Shaping a minibinder for a GrpB family protein

The target is a GrpB family protein from Bacillales. The site spans helices, strands and loops, mixing aromatic and aliphatic patches with charged side chains, many of them arginine and lysine.

Target sequence: MKEHDESNWPVWATEKIEIKAYDPNWIEKGTYEIIKLRELLSEFRVSEIEHIGSTSIPNLPAKPIIDMMAKINSFGDLAKIIERLEAENWSYVPKELDGREWRRFFVKVKDNKRECHLHLMLEDDEEHWEKQIKFRNKLREQPRLAQQYAELKRKLAAKTNDDREAYTEAKTDFVKSVLELN

The starting minibinder, 70 residues long: MTPEEQFEKDKKEIFEILKDLLPQNGLSDKEIMKLADKVRSNGRPAEEFRKNAPLYLPVVEEELNGDFIF

A model of the two together, with the target as the first chain:
């Protein structure tokens, strides 16, 4: 007998999310979702919310997930934030599953599809925030960099052999090289 | 049972859960076992993991991509 019950998996967990050609509506959706988050979190001290990740970069193929990051002064109100977001189709990823002390992570599901990710970060954590902004802005500025990133992601997504670790390392090296640009 | 025996039991349970959750996306059993080891090493008992396993999908995607940065 199996030790778990896979029959209870939600539809969004078993559905493949594939890289899609760039959709200019991703930027509009990011703007809309940021406005909604500012409203939902208005009583908490959230200072900045930014659309990040591949859907925030024009002409970049991506999985159609809107990644956002938000600055908050402390995680002391996390329980209230979780309750507020869960009322609007967000789910908290427990910290022990996420394994990252520097963020609190949420997933929004709509129509049985994973639609958005939210990364709450402390406002005094400049390193993680600035890396995301710099990477996004460099790829926005240089279409050749966006093309290089798209190719690496496509190769990583294709499971053709035991190359996954090599492509993951190449992606990590690419990200580091972009962050070193002036 | 010893802590080491409980650790291995939990890891095997998490491995089976991950196999069901992560359909044939080209992850080998070896790769899935590495993920299970990492989940258990972060102090997550198998029962608690089972309750929230689908929420681990975006975390797995980040692990496979090497970093949070997209």
């Amino acid at each position: 007998m199996k030790e778990h019950d896979e029959s209870n998996w939600p539809v969004w967990a078993t559905e493949k999310i594939e890289i899609k050609a760039y959709d200019p509506n991703w930027i509009e959706k990011g703007t809309y979702e940021i406005i909604k988050l500012r409203e939902l979190l208005s009583e908490f001290r959230v200072s900045e919310i930014e659309h990040i990740g591949s859907t925030s970069i024009p002409n970049l193929p991506a999985k159609p997930i809107i990644d956002m990051m938000a600055k908050i002064n402390s995680f002391g109100d996390l329980a209230k934030i979780i309750e507020r977001l869960e009322a609007e189709n967000w789910s908290y990823v427990p910290k022990e599953l996420d394994g990252r002390e520097w963020r609190r992570f949420f997933v929004k599901v709509k129509d049985n599809k994973r639609e958005c990710h939210l990364h709450l970060m402390l406002e005094d954590d400049e390193e993680h925030w600035e890396k995301q902004i710099k990477f996004r802005n460099k790829l926005r500025e240089q279409p050749r960099l966006a093309q290089q990133y798209a190719e690496l992601k496509r190769k990583l997504a294709a499971k053709t052999n035991d190359d996954r670790e090599a492509y993951t390392e190449a992606k990590t090296d690419f990200v580091k090289s972009v962050l070193e640009l002036n | 049972m010893t802590p080491e025996e409980q650790f291995e039991k939990d890891k095997k349970e998490i491995f089976e859960i991950l196999k069901d959750l992560l359909p044939q996306n080209g992850l080998s059993d070896k790769e899935i076992m590495k993920l299970a080891d990492k989940v258990r090493s972060n102090g997550r008992p198998a029962e608690e993991f089972r309750k929230n396993a689908p929420l681990y999908l975006p975390v797995v995607e980040e692990e496979l991509n090497g970093d949070f940065i997209f």

All structures and outcomes here are computed, not measured, so real binding may differ. Each step alters the reference, meaning the best design so far, and is compared with it.

Are leucine in place of Glu63 and aspartate in place of Gly66 a help, a hindrance, or neither? A hindrance, by prediction. Before and after, these third-helix positions only graze the target, 63 at Arg100 and 66 at Thr168 and Thr172. Losing a negative charge near that arginine may matter, but neither change is tested alone.

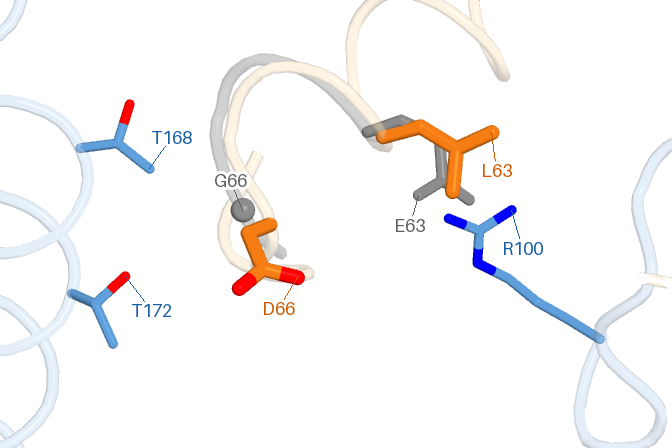
Leucine for Glu63 and aspartate for Gly66 near target Arg100, Thr168 and Thr172, with old side chains gray, new ones orange and target residues blue. These views use one predicted model apiece and draw its polar contacts as dashes; a bond that most other predictions lack is treated as absent in the text.

What's the binding outcome of methionine in place of Leu55? A predicted reduction. In the third helix, leucine rests against target Trp12, Ser91 and Val93. Methionine keeps these and reaches Val107 too, so the contacts don't explain the loss, though its more flexible chain may cost more to hold still.

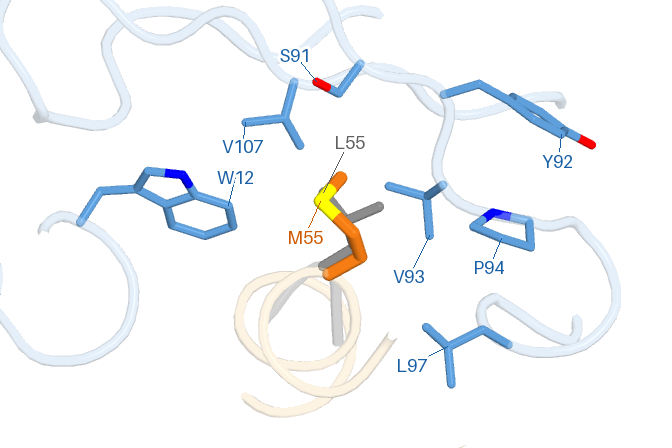
Methionine for Leu55 among target Trp12, Ser91, Val93 and Val107.

How do valine in place of Leu55 and aspartate in place of Asn65 affect binding strength? Modelled strength decreases. The shorter valine retains only target Val93. Aspartate, late in the third helix, trades target Leu156 for a salt bridge to Lys63 and a backbone hydrogen bond to Lys171. Lost packing may outweigh those polar gains.

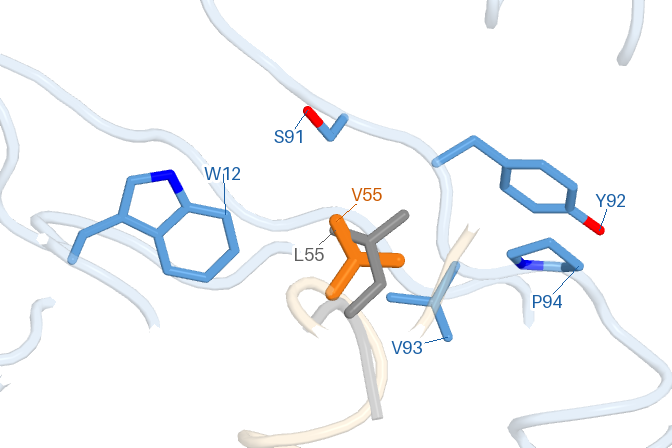
Valine for Leu55 near target Trp12, Ser91 and Val93.

Do serine in place of Ile69 and glycine in place of Phe70 weaken or strengthen binding? Neither; the prediction is steady. In the binder's tail, position 69 loses its packing against target Gln132, while position 70 makes only glancing contacts either way. The tail seems to contribute little in this design.

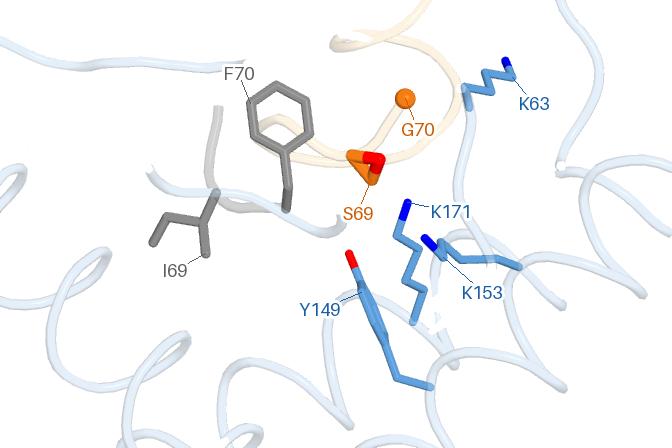
Serine for Ile69 and glycine for Phe70 near target Lys63, Tyr149 and Lys171, with the old binder laid onto the new pose.

Would a variant with tyrosine in place of Leu21 and glutamine in place of Glu61 bind weaker than the reference, or stronger? Far weaker, the prediction says. First-helix Leu21 lies against target Trp9, and third-helix Glu61 pairs with target Arg114. The variant cannot be placed reliably, so crowding by tyrosine and loss of the salt bridge are only possible causes.

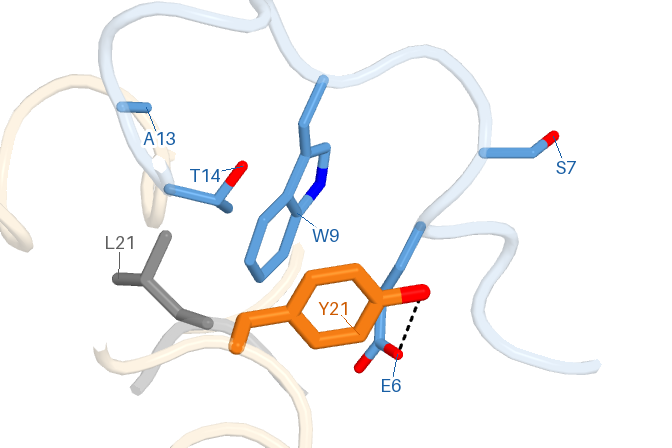
Tyrosine for Leu21 near target Trp9 and Ala13.

What's the verdict on proline in place of Glu63: help, hindrance, or neither? A large predicted hindrance, with no dependable bound arrangement. Glutamate only brushes target Arg100, so the likelier cause is structural: proline lacks the backbone hydrogen a helix uses and may distort this one.

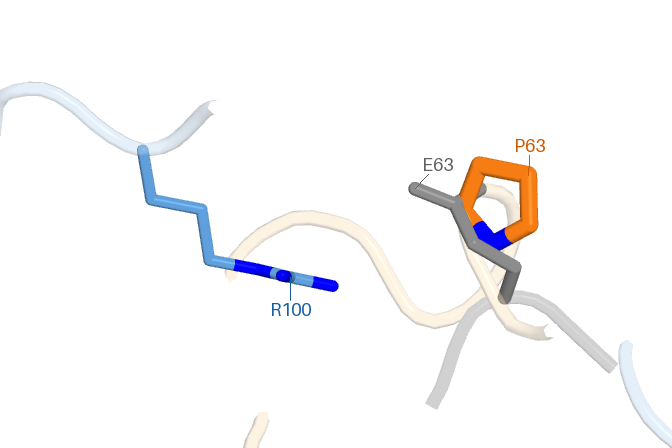
Proline for Glu63 near target Arg100.

What comes of tyrosine in place of Phe70? A predicted improvement, and this becomes the reference. The terminal phenylalanine skims target residues including Phe135 and Tyr149, whereas tyrosine settles against Lys131 and Val175. Its hydroxyl may favor a different, partly exposed resting place.

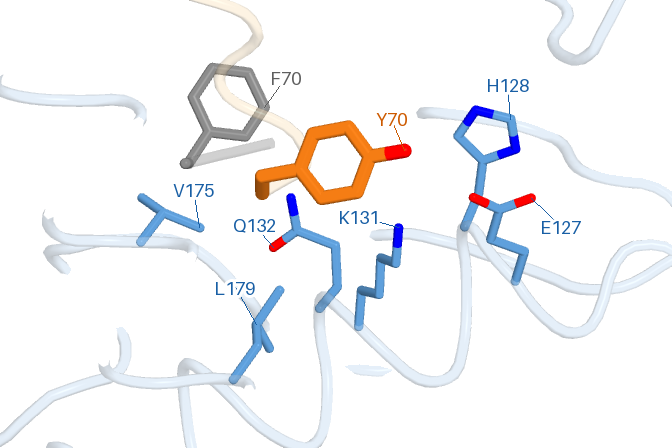
Tyrosine for Phe70 near target Lys131 and Val175, with the old binder laid onto the new pose.

What impact does alanine in place of Arg44 have? Computed binding strength increases, and the change is kept. This loop position gives up a salt bridge to target Glu96 but still touches it. Binder Asn42 now meets that glutamate too, and binder Glu63 pairs with target Arg100. A small side chain may let its neighbors seat better.

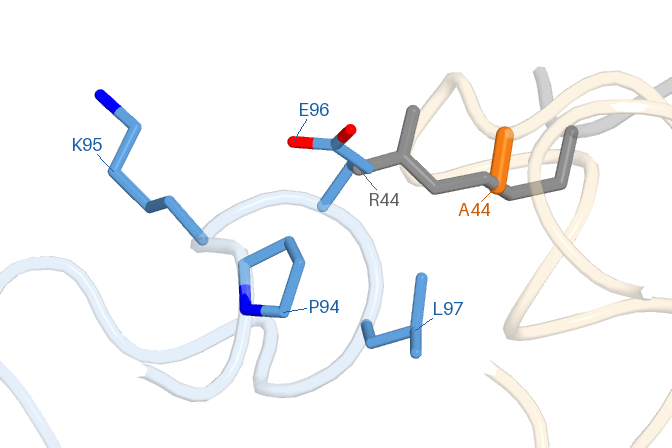
Alanine for Arg44 beside target Glu96 and Leu97.

Do phenylalanine in place of Asn25 and phenylalanine in place of Tyr70 weaken or strengthen binding? They strengthen it in the prediction, and both carry forward. First-helix position 25 gains a backbone hydrogen bond to target Arg164. Tyr70 is only loosely engaged in the reference, while the restored phenylalanine nestles against target Gln132, Phe135 and Tyr149, plausibly suiting those aromatic rings. Neither change can take sole credit.

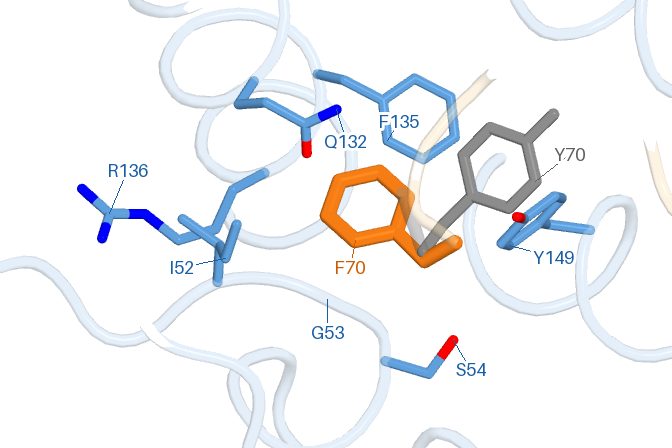
Phenylalanine for Tyr70 among target Gln132, Phe135 and Tyr149.

Would leucine in place of Ile69 make binding weaker or stronger? Probably neither; it is modelled as roughly equal, so isoleucine stays. Isoleucine now touches target Ile52, Trp102, His119 and Gln132, and leucine keeps only the last. That packing appears dispensable.

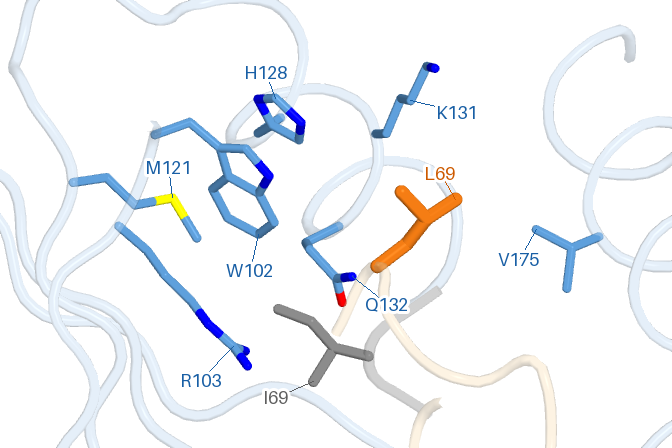
Leucine for Ile69 near target Trp102 and Gln132.

Do phenylalanine in place of Gly43 and aspartate in place of Leu55 help, hinder, or neither? They are predicted to hinder greatly. The loop phenylalanine adds packing against target Glu96 and Leu97, while aspartate leaves Trp12 and Ser91, touching Val93 and Pro94. Burying a charge in this greasy patch is the likely problem, consistent with the other losses involving Leu55, though it isn't isolated here.

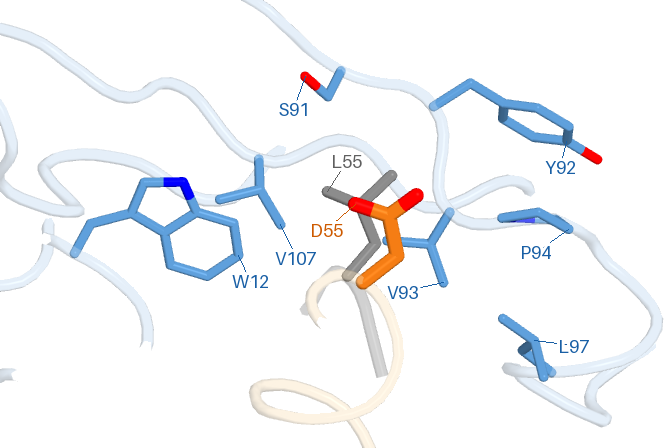
Aspartate for Leu55 near target Trp12, Val93 and Pro94.

What's the outcome of tryptophan in place of Ile69? No meaningful shift in predicted binding, so the reference stands. The large ring keeps isoleucine's partners and adds target Met69 and Met121, while binder Asn65 loses contacts. Again, side-chain size at 69 seems to matter little.

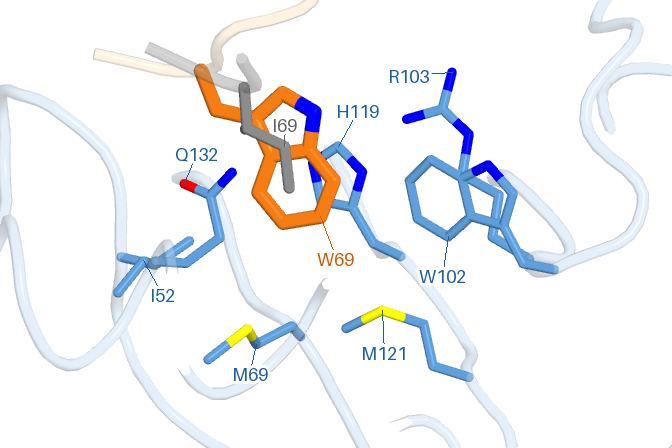
Tryptophan for Ile69 among target Ile52, Met69, Trp102 and Met121.

How does binding strength respond to leucine in place of Glu48 and glycine in place of binder Asp67? It is predicted to increase, and both changes are kept. Third-helix Glu48 has no consistent partner, whereas leucine lies against target Glu96 and Leu97. Glycine sacrifices the tail's salt bridge to target Arg100. Replacing an acid near Glu96 with nonpolar surface may help, as may a freer tail.

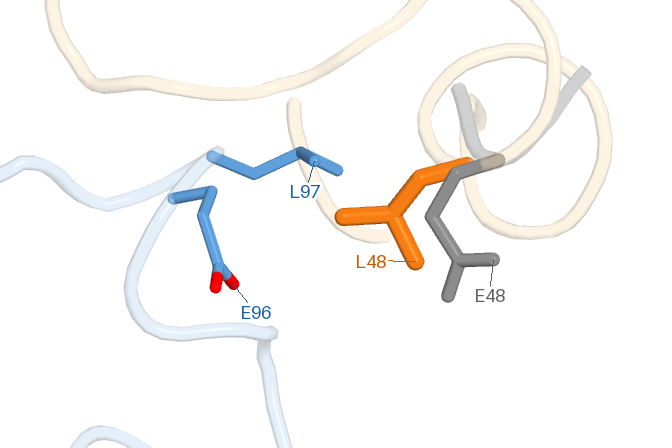
Leucine for Glu48 beside target Glu96 and Leu97.

Do lysine in place of Arg50 and serine in place of Asn65 weaken or strengthen binding? Neither; computed binding holds steady, and they are set aside. Third-helix position 50 makes no lasting target contact either way. Serine loses asparagine's hydrogen bond to target Lys171, which is either minor or offset by new tail packing.

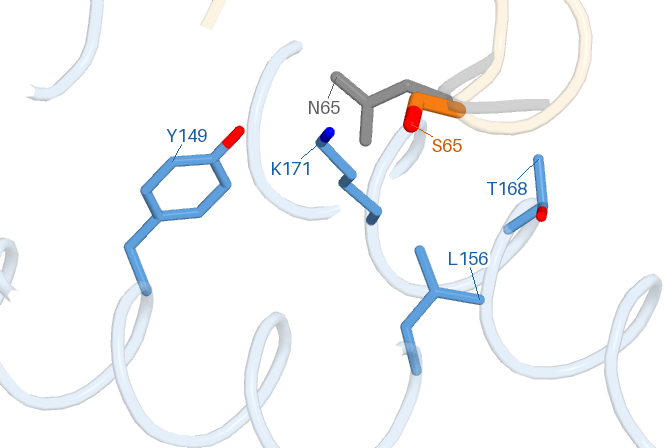
Serine for Asn65 near target Thr168 and Lys171.

Would glutamine in place of Glu16 bind weaker than the reference, or stronger? About equally, by prediction, so glutamate remains. Neither holds a target contact from this first-helix position, which probably explains why the charge matters little.

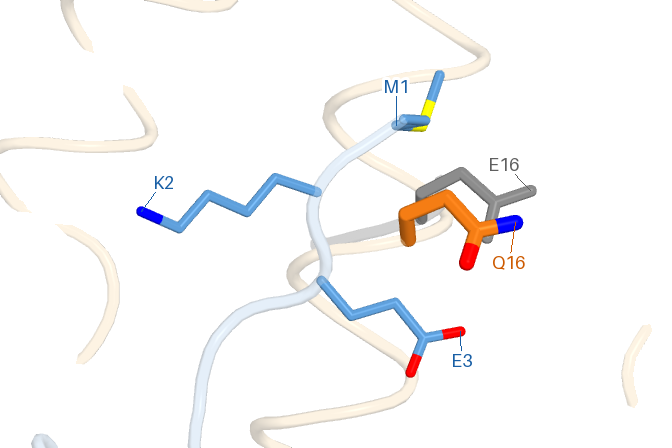
Glutamine for Glu16 with target Met1, Lys2 and Glu3.

Is isoleucine in place of Leu57 a help, a hindrance, or neither? Neither, really, in the model, and leucine stays. Both touch target Ala13 from the third helix, a small contact that seems indifferent to branching.

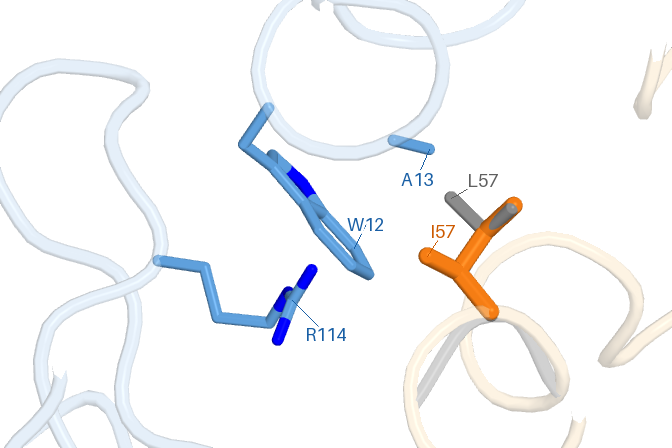
Isoleucine for Leu57 near target Trp12, Ala13 and Arg114.

What's the binding outcome of lysine in place of Gln24? No meaningful shift is expected, and it isn't kept. From the first helix, glutamine hydrogen-bonds to the backbone of target Ala13 and touches Lys16. Lysine instead bonds to the backbone of target Thr14 and pairs with Glu15, apparently an even trade.

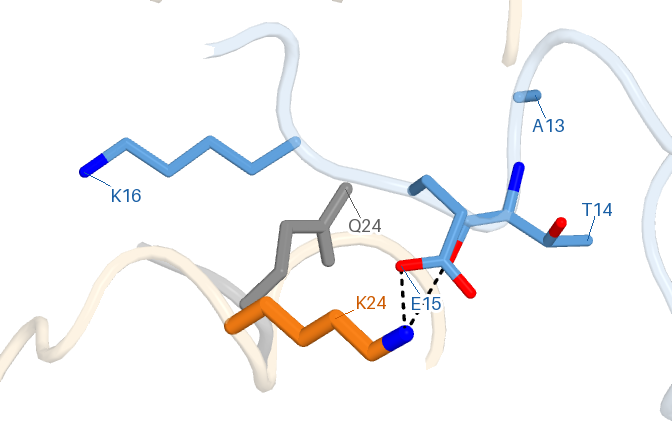
Lysine for Gln24 beside target Ala13, Thr14, Glu15 and Lys16.

The best design carries Phe25, Ala44, Leu48 and Gly67, with Phe70 restored. It is predicted to bind far better than the start, with a confidently modelled interface.

Its sequence: MTPEEQFEKDKKEIFEILKDLLPQFGLSDKEIMKLADKVRSNGAPAELFRKNAPLYLPVVEEELNGGFIF

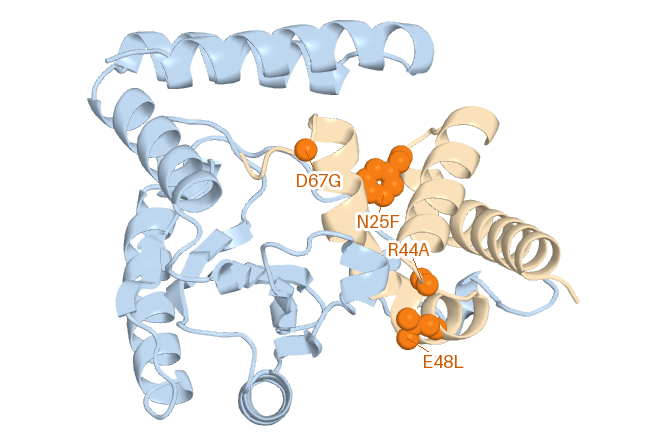
The final complex, with the target pale blue, the binder pale orange and side chains that differ from the start as orange spheres.

The predictions favor a nonpolar face built around the binder's third helix. Binder Pro54 and Leu55 meet target Trp12, binder Pro58 and Val59 meet target Phe105, and binder Leu48, Phe49 and Tyr56 surround target Leu97. From the first helix, Ile17 and Leu21 cover target Trp9. Around this face, binder glutamates 31, 61, 62 and 63 pair with the target's arginines, and alanine is preferred to arginine at 44. The tail is more forgiving: position 69 accepts varied sizes, and the preferred ring at 70 may depend on context.

They favor keeping leucine at 55, since every variant replacing it fares worse, and avoiding both proline at 63 and the pairing of tyrosine at 21 with glutamine at 61.